The target is bacteriohemerythrin from Plebeiobacterium: MAIIKWNESYNLNIKIIDEQHKKLVDMINEFYLEIQNKSSNELIGDLIKKMKEYISFHFKTEEELLERSGYKNLLEHKVKHKEFTDKVANLEERFLNGRMVLSFEITNFLKDWLITHIQKSDKDYVSSVLN

The starting binder is a 125-residue nanobody: QVQLVESGGGSVQAGGSLRLSCAASGRSFSKYIMAWFRQAPGKERENVAVIFSDGRTTYYAESVKGRFTISRDNAKNTVYLQMNSLKPEDTAVYYCAARPPGRNFYSGDQSNYYWGQGTQVTVSS

Co-folded model of the target and the binder:
């Protein structure tokens, strides 16, 4: 069962960004499924690592696009990105060191963060990028 | 909650320097992301510098890169903005701002910051 169902309201109509957002949704859904299935720590750890790497890649793509467009709120956008990246890195570190028991609260956090970021923060930059 | 009080503003000739300070009262200063914003007459408030709770991660607006330095002293609950090579276009009211940890708000939404009262910086040509 997917924790996130793609919604037309998530589309920014910026092809590369929409594609990367859909990939992130797929990765969160896979993470949720493997937690639900009580999969091995090795598999779960690998998923966290891949999500962390893809998040960084996606944020770099987005920030470069925003920089070229002259988006006025770029600094605040980068702060949101850094906060999230740090939380995901902290999640990975705690999981690998055995200091964390995975729960659906973590998957709900990832879901809520991503959806809110797309619908609020990313929507704010669309007019700067498409003009 | 946190309360922020700026100081160190004033008038300076172009090319000069000023150092702004922001004293924070209240708990959890060491956990907040701290920022400086400025607002010139007739313009929107803009973020000019950010420092994360680690005291090392900083972001700067392009217009101030290489001239302004943000720093913090968690023992004194104080954040600083060293402003060098000042230009007339740096003239503005400068605001200290604190971003609460764990808030999930969008870019461009300044309503979730705690704000100081502001301090005037005037750079004459």
């Amino acid at each position: 069962m997917a924790i996130i169902k793609w919604n037309e309201s998530y589309n920014l109509n910026i092809k590369i960004i929409d594609e990367q957002h859909k990939k992130l949704v797929d990765m969160i859904n896979e993470f949720y499924l493997e937690i639900q299935n009580k999969s091995s720590n090795e598999l779960i750890g690998d998923l966290i690592k891949k999500m962390k790497e893809y998040i960084s890649f996606h944020f770099k793509t987005e920030e470069e696009l925003l920089e070229r467009s002259g988006y006025k709120n770029l600094l605040e956008h980068k702060v949101k990105h850094k906060e999230f990246t740090d939380k995901v890195a902290n999640l990975e570190e705690r999981f690998l060191n055995g200091r964390m028991v995975l729960s659906f609260e973590i998957t709900n956090f990832l879901k809520d963060w991503l959806i809110t970021h797309i619908q609020k923060s990313d929507k704010d930059y669309v007019s700067s990028v498409l003009n | 909650q946190v309360q922020l009080v700026e100081s160190g503003g004033g008038s300076v000739q172009a090319g000069g320097s000023l150092r702004l300070s922001c004293a924070a009262s209240g708990r959890s200063f060491s956990k907040y992301i701290m920022a400086w914003f400025r607002q010139a007459p007739g313009k929107e408030r803009e973020n000019v510098a950010v420092i994360f709770s680690d005291g090392r991660t900083t972001y700067y607006a392009e217009s101030v890169k290489g001239r302004f330095t943000i720093s913090r002293d968690n023992a004194k609950n104080t954040v600083y903005l060293q402003m060098n090579s000042l230009k007339p276009e740096d003239t503005a009211v400068y605001y200290c701002a604190a971003r609460p940890p764990g808030r999930n708000f969008y870019s461009g939404d300044q309503s979730n910051y705690y704000w100081g009262q502001g301090t005037q910086v005037t750079v004459s040509s």

The nanobody begins on a helical stretch of the target, where hydrophobic Leu75 and Val79 lie among charged Lys78, Lys82 and Glu83. Mutations are always in the binder, and numbering runs sequentially along each chain, not by an antibody scheme. Every structure and effect on binding here is computed, not measured.

## Variant 1

Q: Binder Ile33 in CDR1 rests against target Glu83, and Tyr59 in CDR2 covers target Leu75, Lys78, Val79 and Lys82. CDR3's Arg103 and Gly108 have no stable contacts. Does combining I33W, Y59G, R103F and G108D damage binding?

A: It does; predicted binding suffers badly, and no reliable pose emerges. Losing the tyrosine ring or crowding position 33 could be responsible, but the mutations cannot be separated.

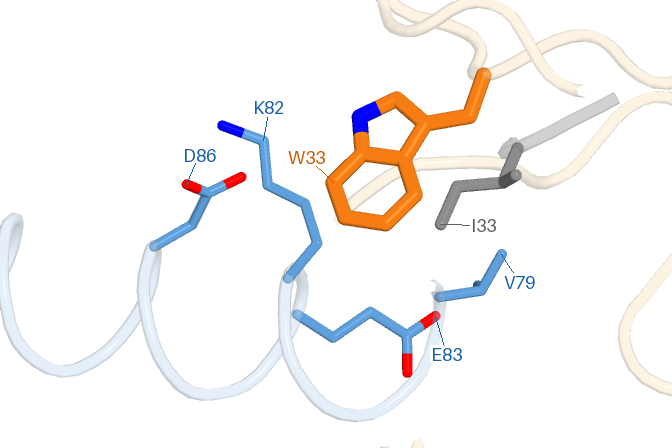
I33W is shown near target Val79, Lys82, Glu83 and Asp86, with the old side chain gray, the new one orange and target residues blue. Each close-up shows one of several predicted models, with close polar atoms joined by dashes; the description keeps to bonds found in a majority of the models.

## Variant 2

Q: In CDR2, Phe52 lies against target Val79 and Lys82, sharing them with Tyr59. In CDR3, Asn104 grazes target Trp113 and Tyr106 has no regular partner. Is the set F52Y, Y59S, N104K and Y106R favourable or unfavourable?

A: Neither; it is predicted to be neutral, so the starting design remains the current lead. Binder Tyr52 keeps target Lys82, while the other new side chains make only glancing contacts. The pose shifts, bringing binder Phe105 against target Leu91, Met100 and Ile106, which may offset the packing lost in CDR2.

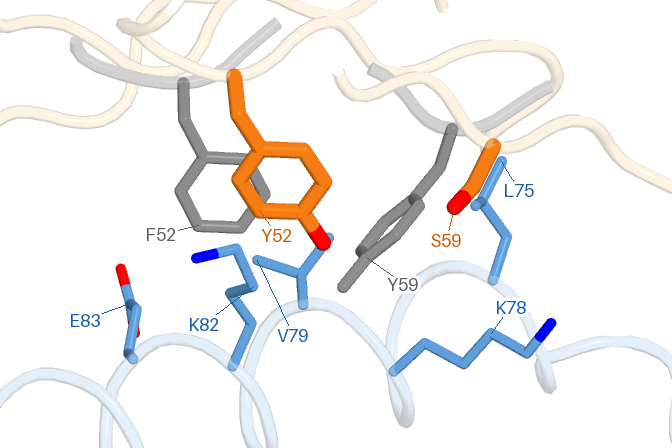
F52Y and Y59S are shown with target Leu75, Lys78, Val79, Lys82 and Glu83.

## Variant 3

Q: Arg99 in CDR3 leans on target Val79 and Glu83 and forms a salt bridge with the latter. What is the expected effect of R99Y?

A: It is expected to diminish binding sharply. The variant finds no dependable placement, plausibly because a neutral ring cannot replace the charge pairing.

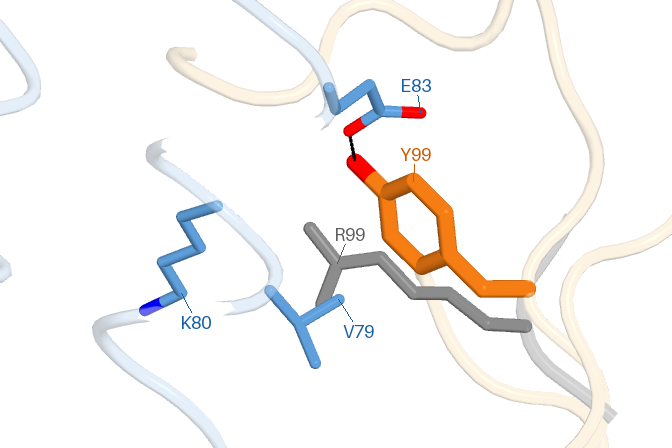
R99Y is shown with target Val79, Lys80 and Glu83.

## Variant 4

Q: Could R99I, which swaps the same salt-bridging arginine for a branched hydrophobic residue, cost the binder some grip?

A: Yes, the modelled grip loosens greatly, leaving the pose uncertain. Isoleucine might suit target Val79, but like tyrosine it offers target Glu83 no positive charge, suggesting that packing alone is insufficient here.

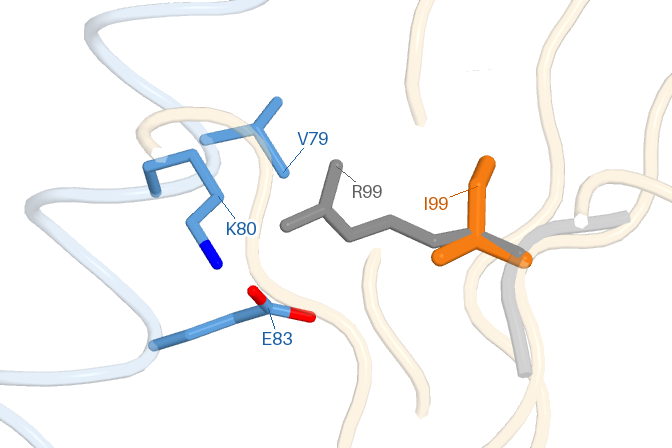
R99I is overlaid on the earlier pose beside target Val79, Lys80 and Glu83.

## Variant 5

Q: Binder Tyr59 spans target Leu75, Lys78, Val79 and Lys82. Should Y59S alone go into affinity maturation?

A: No; it is predicted to undermine binding severely, with no settled pose. Serine is probably too small to cover this patch. Variant 2 tolerates the same mutation, so its other changes and shifted pose apparently compensate.

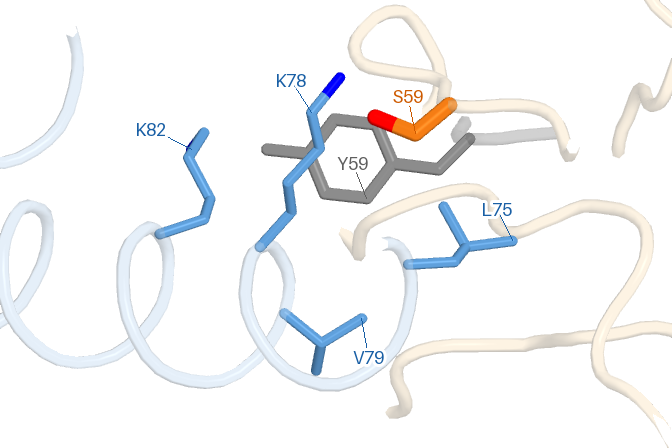
Y59S is shown with target Leu75, Lys78, Val79 and Lys82.

## Variant 6

Q: Y59N puts a small amide in place of the ring covering that patch. Relative to the current lead, is this a tighter or a looser binder?

A: Much looser, by prediction, and its contacts cannot be assigned. The target's lysines have hydrocarbon stems that extend the nonpolar surface around its Val79, and a ring likely suits that surface better than asparagine does.

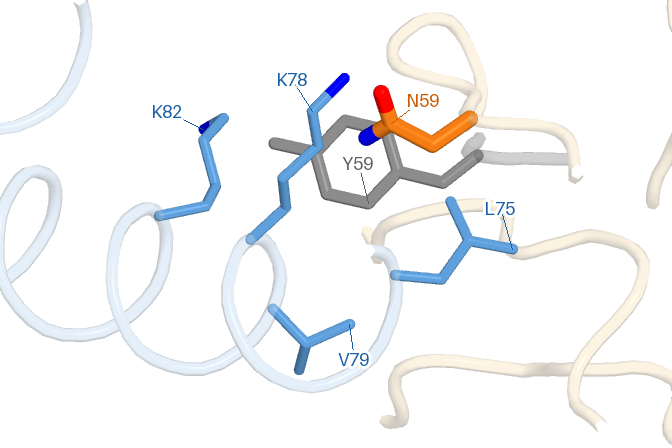
Y59N is shown with target Leu75, Lys78, Val79 and Lys82.

## Variant 7

Q: Binder Phe52 sits against target Val79 and Lys82. Does F52H damage binding?

A: It does; computed binding suffers heavily, and no clear pose remains. Histidine keeps a ring, but one that may be too small and polar for this surface.

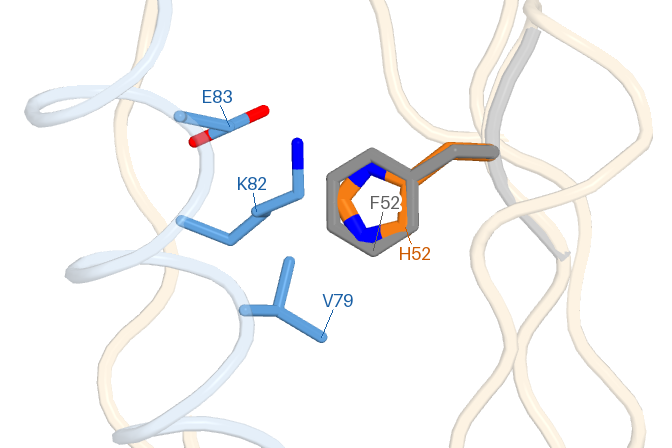
F52H is overlaid on the earlier pose beside target Val79, Lys82 and Glu83.

## Variant 8

Q: Binder Ile33 meets target Glu83, and binder Tyr59 covers the patch around target Val79. CDR3's Tyr106 and Ser107 lack lasting contacts. Are I33F, Y59W, Y106Q and S107T together favourable or unfavourable?

A: Strongly unfavourable in the prediction, with no trustworthy pose. Larger side chains at 33 and 59 might crowd the target helix, though no single mutation can be blamed.

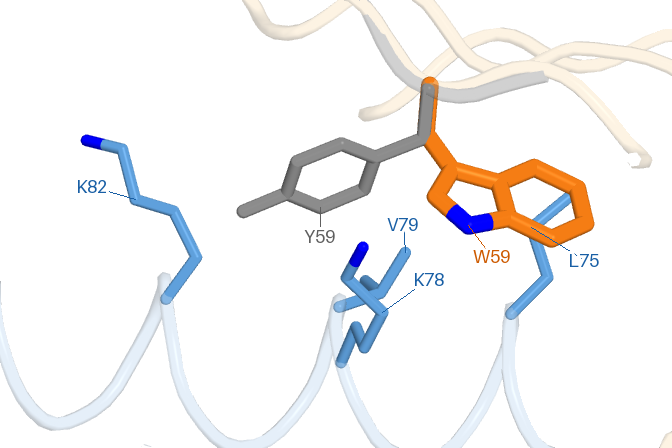
Y59W is overlaid on the earlier pose beside target Leu75, Lys78, Val79 and Lys82.

## Variant 9

Q: F52Q replaces the ring lying on target Val79 and Lys82 with a flexible amide. What is the expected effect?

A: It is expected to diminish binding greatly, and the placement is unresolved. Together with F52H, this suggests that position 52 needs a broad, largely nonpolar face.

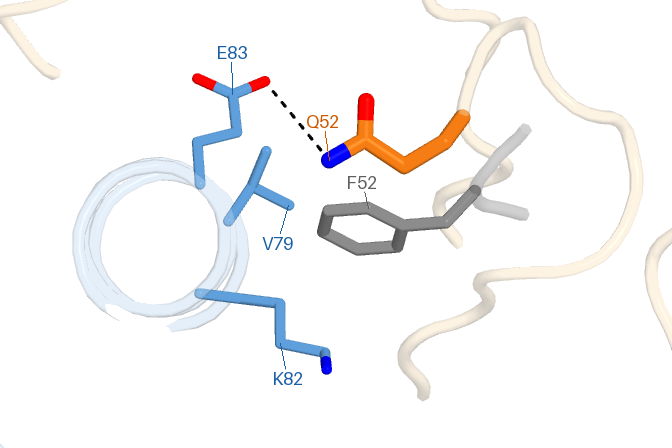
F52Q is shown with target Val79, Lys82 and Glu83.

## Variant 10

Q: CDR2's Phe52 and Thr57 both touch target Lys82. In CDR3, Arg103 has no stable partner and Tyr113 brushes target Glu76. Could F52D, T57Y, R103Q and Y113N cost some grip?

A: Yes, the predicted grip loosens drastically, without a convincing pose. Aspartate at 52 is a reasonable suspect given the other polar replacements there, but it is not tested alone.

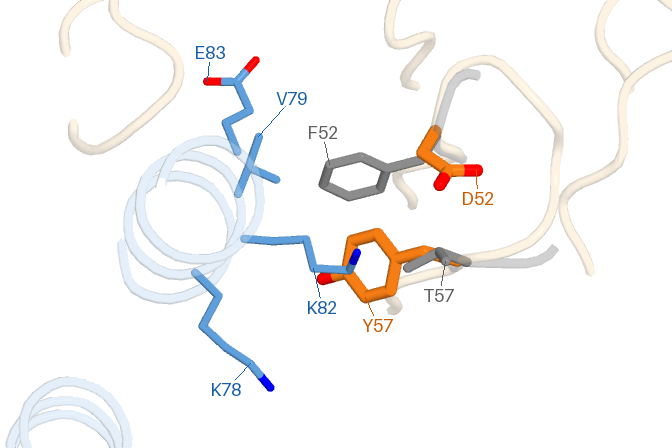
F52D and T57Y are overlaid on the earlier pose beside target Lys78, Val79, Lys82 and Glu83.

## Variant 11

Q: Gly102 in CDR3 makes no consistent contact with the target. Should G102S go into affinity maturation?

A: Yes; it is predicted to boost binding, and this variant becomes the current lead. Binder Ser102 hydrogen-bonds to target Lys87, and the pose shifts. Binder Ser107 gains a backbone hydrogen bond with the same lysine, while binder Phe105 and Tyr106 meet target Leu91 and Glu105, respectively. Replacing flexible glycine may help settle the loop against the target.

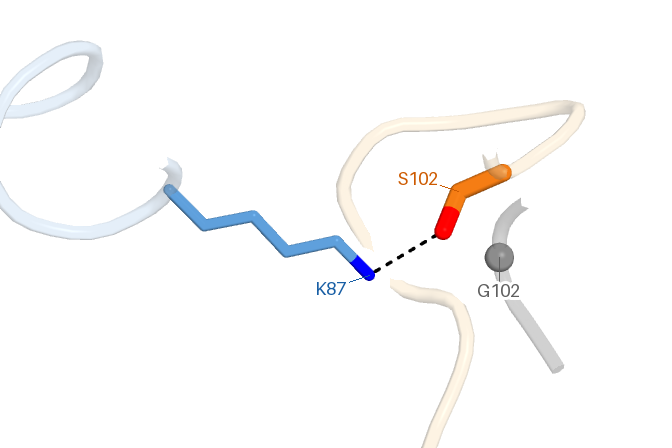
G102S is shown with target Lys87.

## Variant 12

Q: Gln110 in CDR3 only skims target Lys80. Relative to the current lead, is the Q110R variant tighter or looser?

A: Neither; predicted affinity is about the same, and Q110R is not kept. The arginine forms a salt bridge with target Glu76. However, binder Arg99 and Tyr106 lose their packing against target Glu83 and Glu105, and binder Ser107 loses its hydrogen bond. The gain and losses may cancel.

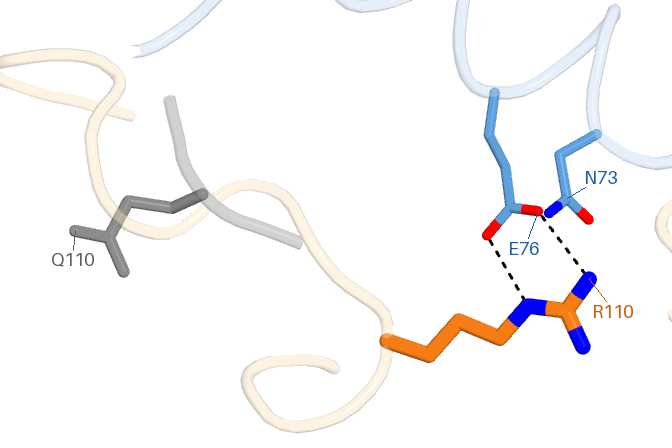
Q110R is shown near target Asn73 and Glu76, with the old binder overlaid on the new pose.

## Variant 13

Q: Binder Ser102 hydrogen-bonds to target Lys87. Does S102M damage binding?

A: It doesn't; predicted binding improves, making this the current lead. Methionine lies against target Glu83 and Phe109, and binder Val50 regains its starting contact with target Leu75. The long, pliable side chain probably buries enough surface to outweigh two losses: binder Phe105 leaves target Leu91, and binder Ser107 gives up its bond to target Lys87.

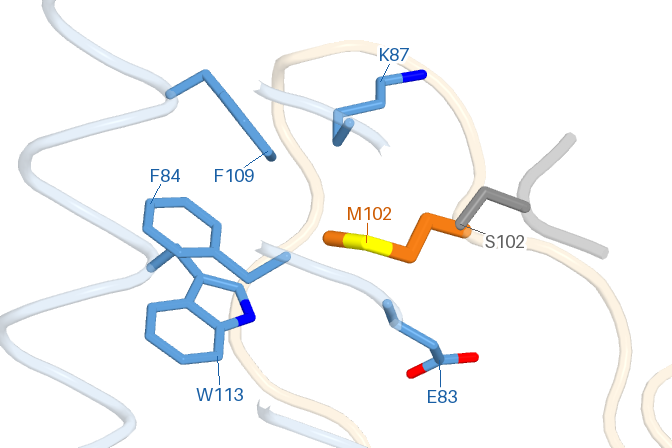
S102M is shown with target Glu83, Phe84, Lys87, Phe109 and Trp113.

## Variant 14

Q: Binder Tyr113 now rests on target Glu76 and hydrogen-bonds to it. Binder Ile33 and Tyr59 hold their original contacts, and Tyr106 has no steady one. Is the set I33L, Y59N, Y106D and Y113Q favourable or unfavourable?

A: Highly unfavourable, as modelled, with no reliable pose. Y59N could be enough to explain this, given variant 6, although the others may contribute.

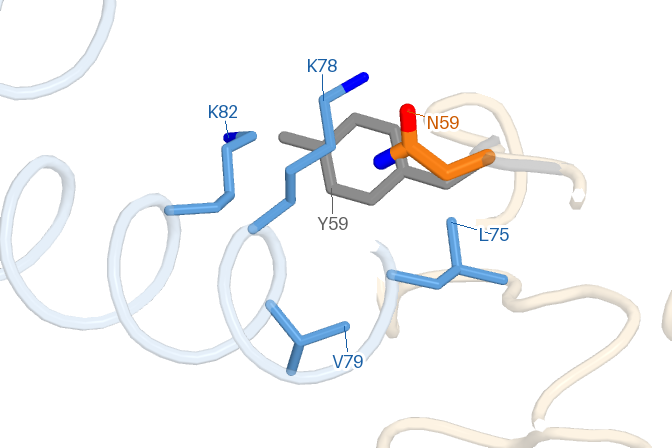
Y59N is shown with target Leu75, Lys78, Val79 and Lys82.

## Variant 15

Q: Val50 in CDR2 nestles against target Leu75 and Val79. What is the expected effect of V50R?

A: It is expected to diminish binding severely. No definite pose results, probably because a long, charged side chain fits poorly into this compact hydrophobic contact.

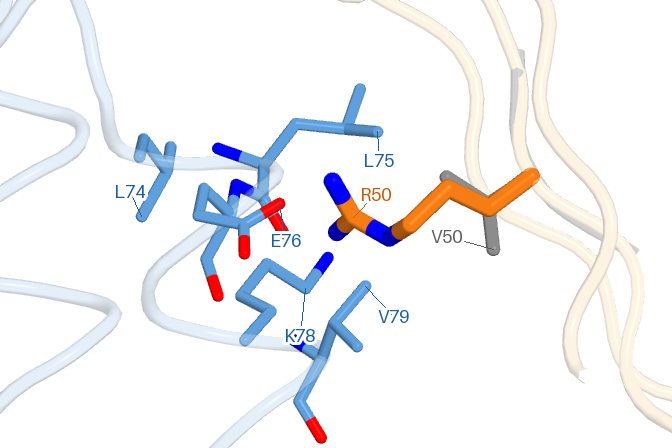
V50R is overlaid on the earlier pose beside target Leu74, Leu75, Glu76, Lys78 and Val79.

## Variant 16

Q: Binder Ile33, Tyr59 and Tyr113 engage target Glu83, the Val79 patch and Glu76, respectively, while binder Asn104 has no lasting partner. Could I33N, Y59F, N104V and Y113M cost some grip?

A: No, the predicted grip tightens, and all four mutations enter the current lead. Binder Asn33 hydrogen-bonds to target Glu83, and binder Val104 settles among target Leu91, Glu105, Ile106 and Phe109. Binder Phe59 keeps target Lys78, Val79 and Lys82, while binder Met113 only grazes target Glu76.

Elsewhere, binder Phe52 gains target Glu83 and binder Met102 gains target Phe84. Binder Val50 leaves target Leu75, framework Glu44 loses its salt bridge to target Lys72, and binder Glu62 no longer sits near the like-charged target Glu67. The new hydrogen bond and hydrophobic packing are plausible sources of the gain, but neither is isolated.

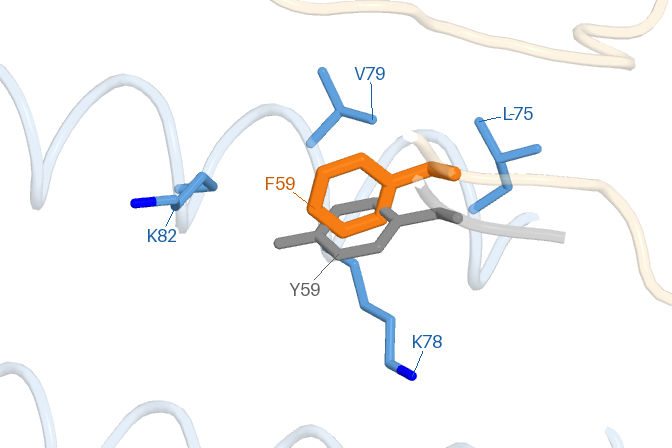
Y59F is shown with target Leu75, Lys78, Val79 and Lys82.

## Variant 17

Q: Binder Phe59 covers the target's Val79 patch, and binder Arg99 now pairs with target Glu76 and Glu83. Binder Met102 and Val104 share target Phe109. With F59Y, R99V, M102S and V104P, is the variant tighter or looser than the current lead?

A: Far looser, by prediction, with no credible pose. Losing the arginine's charge fits variants 3 and 4, and the changes at 102 and 104 may also disturb CDR3 packing.

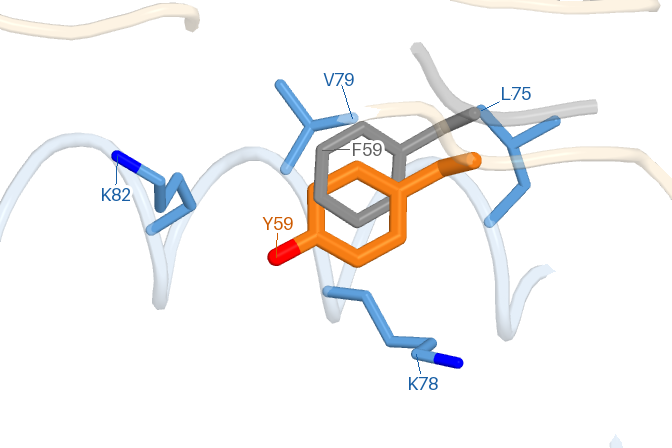
F59Y is shown with target Leu75, Lys78, Val79 and Lys82.

## Variant 18

Q: Binder Phe59 contacts target Lys78, Val79 and Lys82. Should F59Y alone go into affinity maturation?

A: Optional; predicted binding seems unaffected, and the current lead stays. Tyrosine touches the same residues, and the salt bridge from binder Glu44 to target Lys72 returns. The hydroxyl appears dispensable, so variant 16 probably owes its gain to mutations other than Y59F.

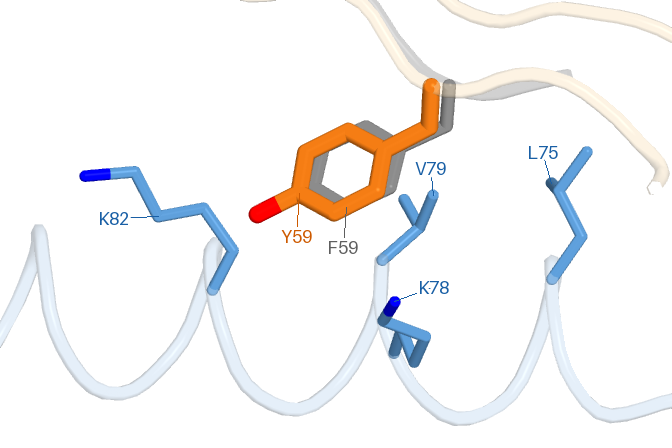
F59Y is shown with target Leu75, Lys78, Val79 and Lys82.

## The final design

The best design is variant 16, which carries I33N, Y59F, G102M, N104V and Y113M relative to the start: QVQLVESGGGSVQAGGSLRLSCAASGRSFSKYNMAWFRQAPGKERENVAVIFSDGRTTFYAESVKGRFTISRDNAKNTVYLQMNSLKPEDTAVYYCAARPPMRVFYSGDQSNMYWGQGTQVTVSS

It is predicted to bind far better than the starting nanobody, and its interface is modelled with confidence.

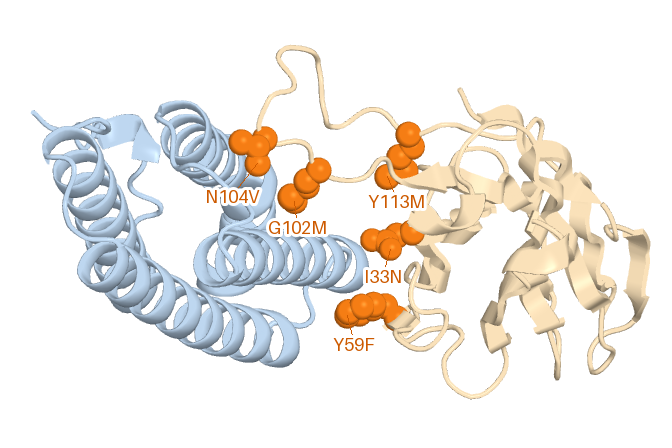
The whole final complex is shown with the target pale blue, the binder pale orange and side chains that differ from the start as orange spheres.

## What this target wants

The predictions favour nonpolar cover from CDR2 over target Val79 and the neighbouring lysines: compact Val50, aromatic Phe52, and phenylalanine or tyrosine at 59. For the target's acidic residues they favour positive charge and hydrogen-bond donors. Binder Arg99 pairs with target Glu76 and Glu83, supported by hydrogen bonds from binder Asn47 and Asn33, respectively.

They also favour hydrophobic CDR3 side chains that reach the surface around target Phe109. Methionine at 102, which also contacts target Phe84, Lys87 and Trp113 in the final design, has the support of a single mutation. Binder Val104 and Asn33 are supported only as part of a group.

The predictions argue against replacing the binder's Arg99 with a neutral residue or putting arginine at 50. They also disfavour histidine or glutamine at 52 and small polar residues at 59, where serine is tolerated only alongside other mutations and a shifted pose. An added salt bridge brings no clear predicted gain in variants 12 and 18, so weigh each new contact against the whole interface.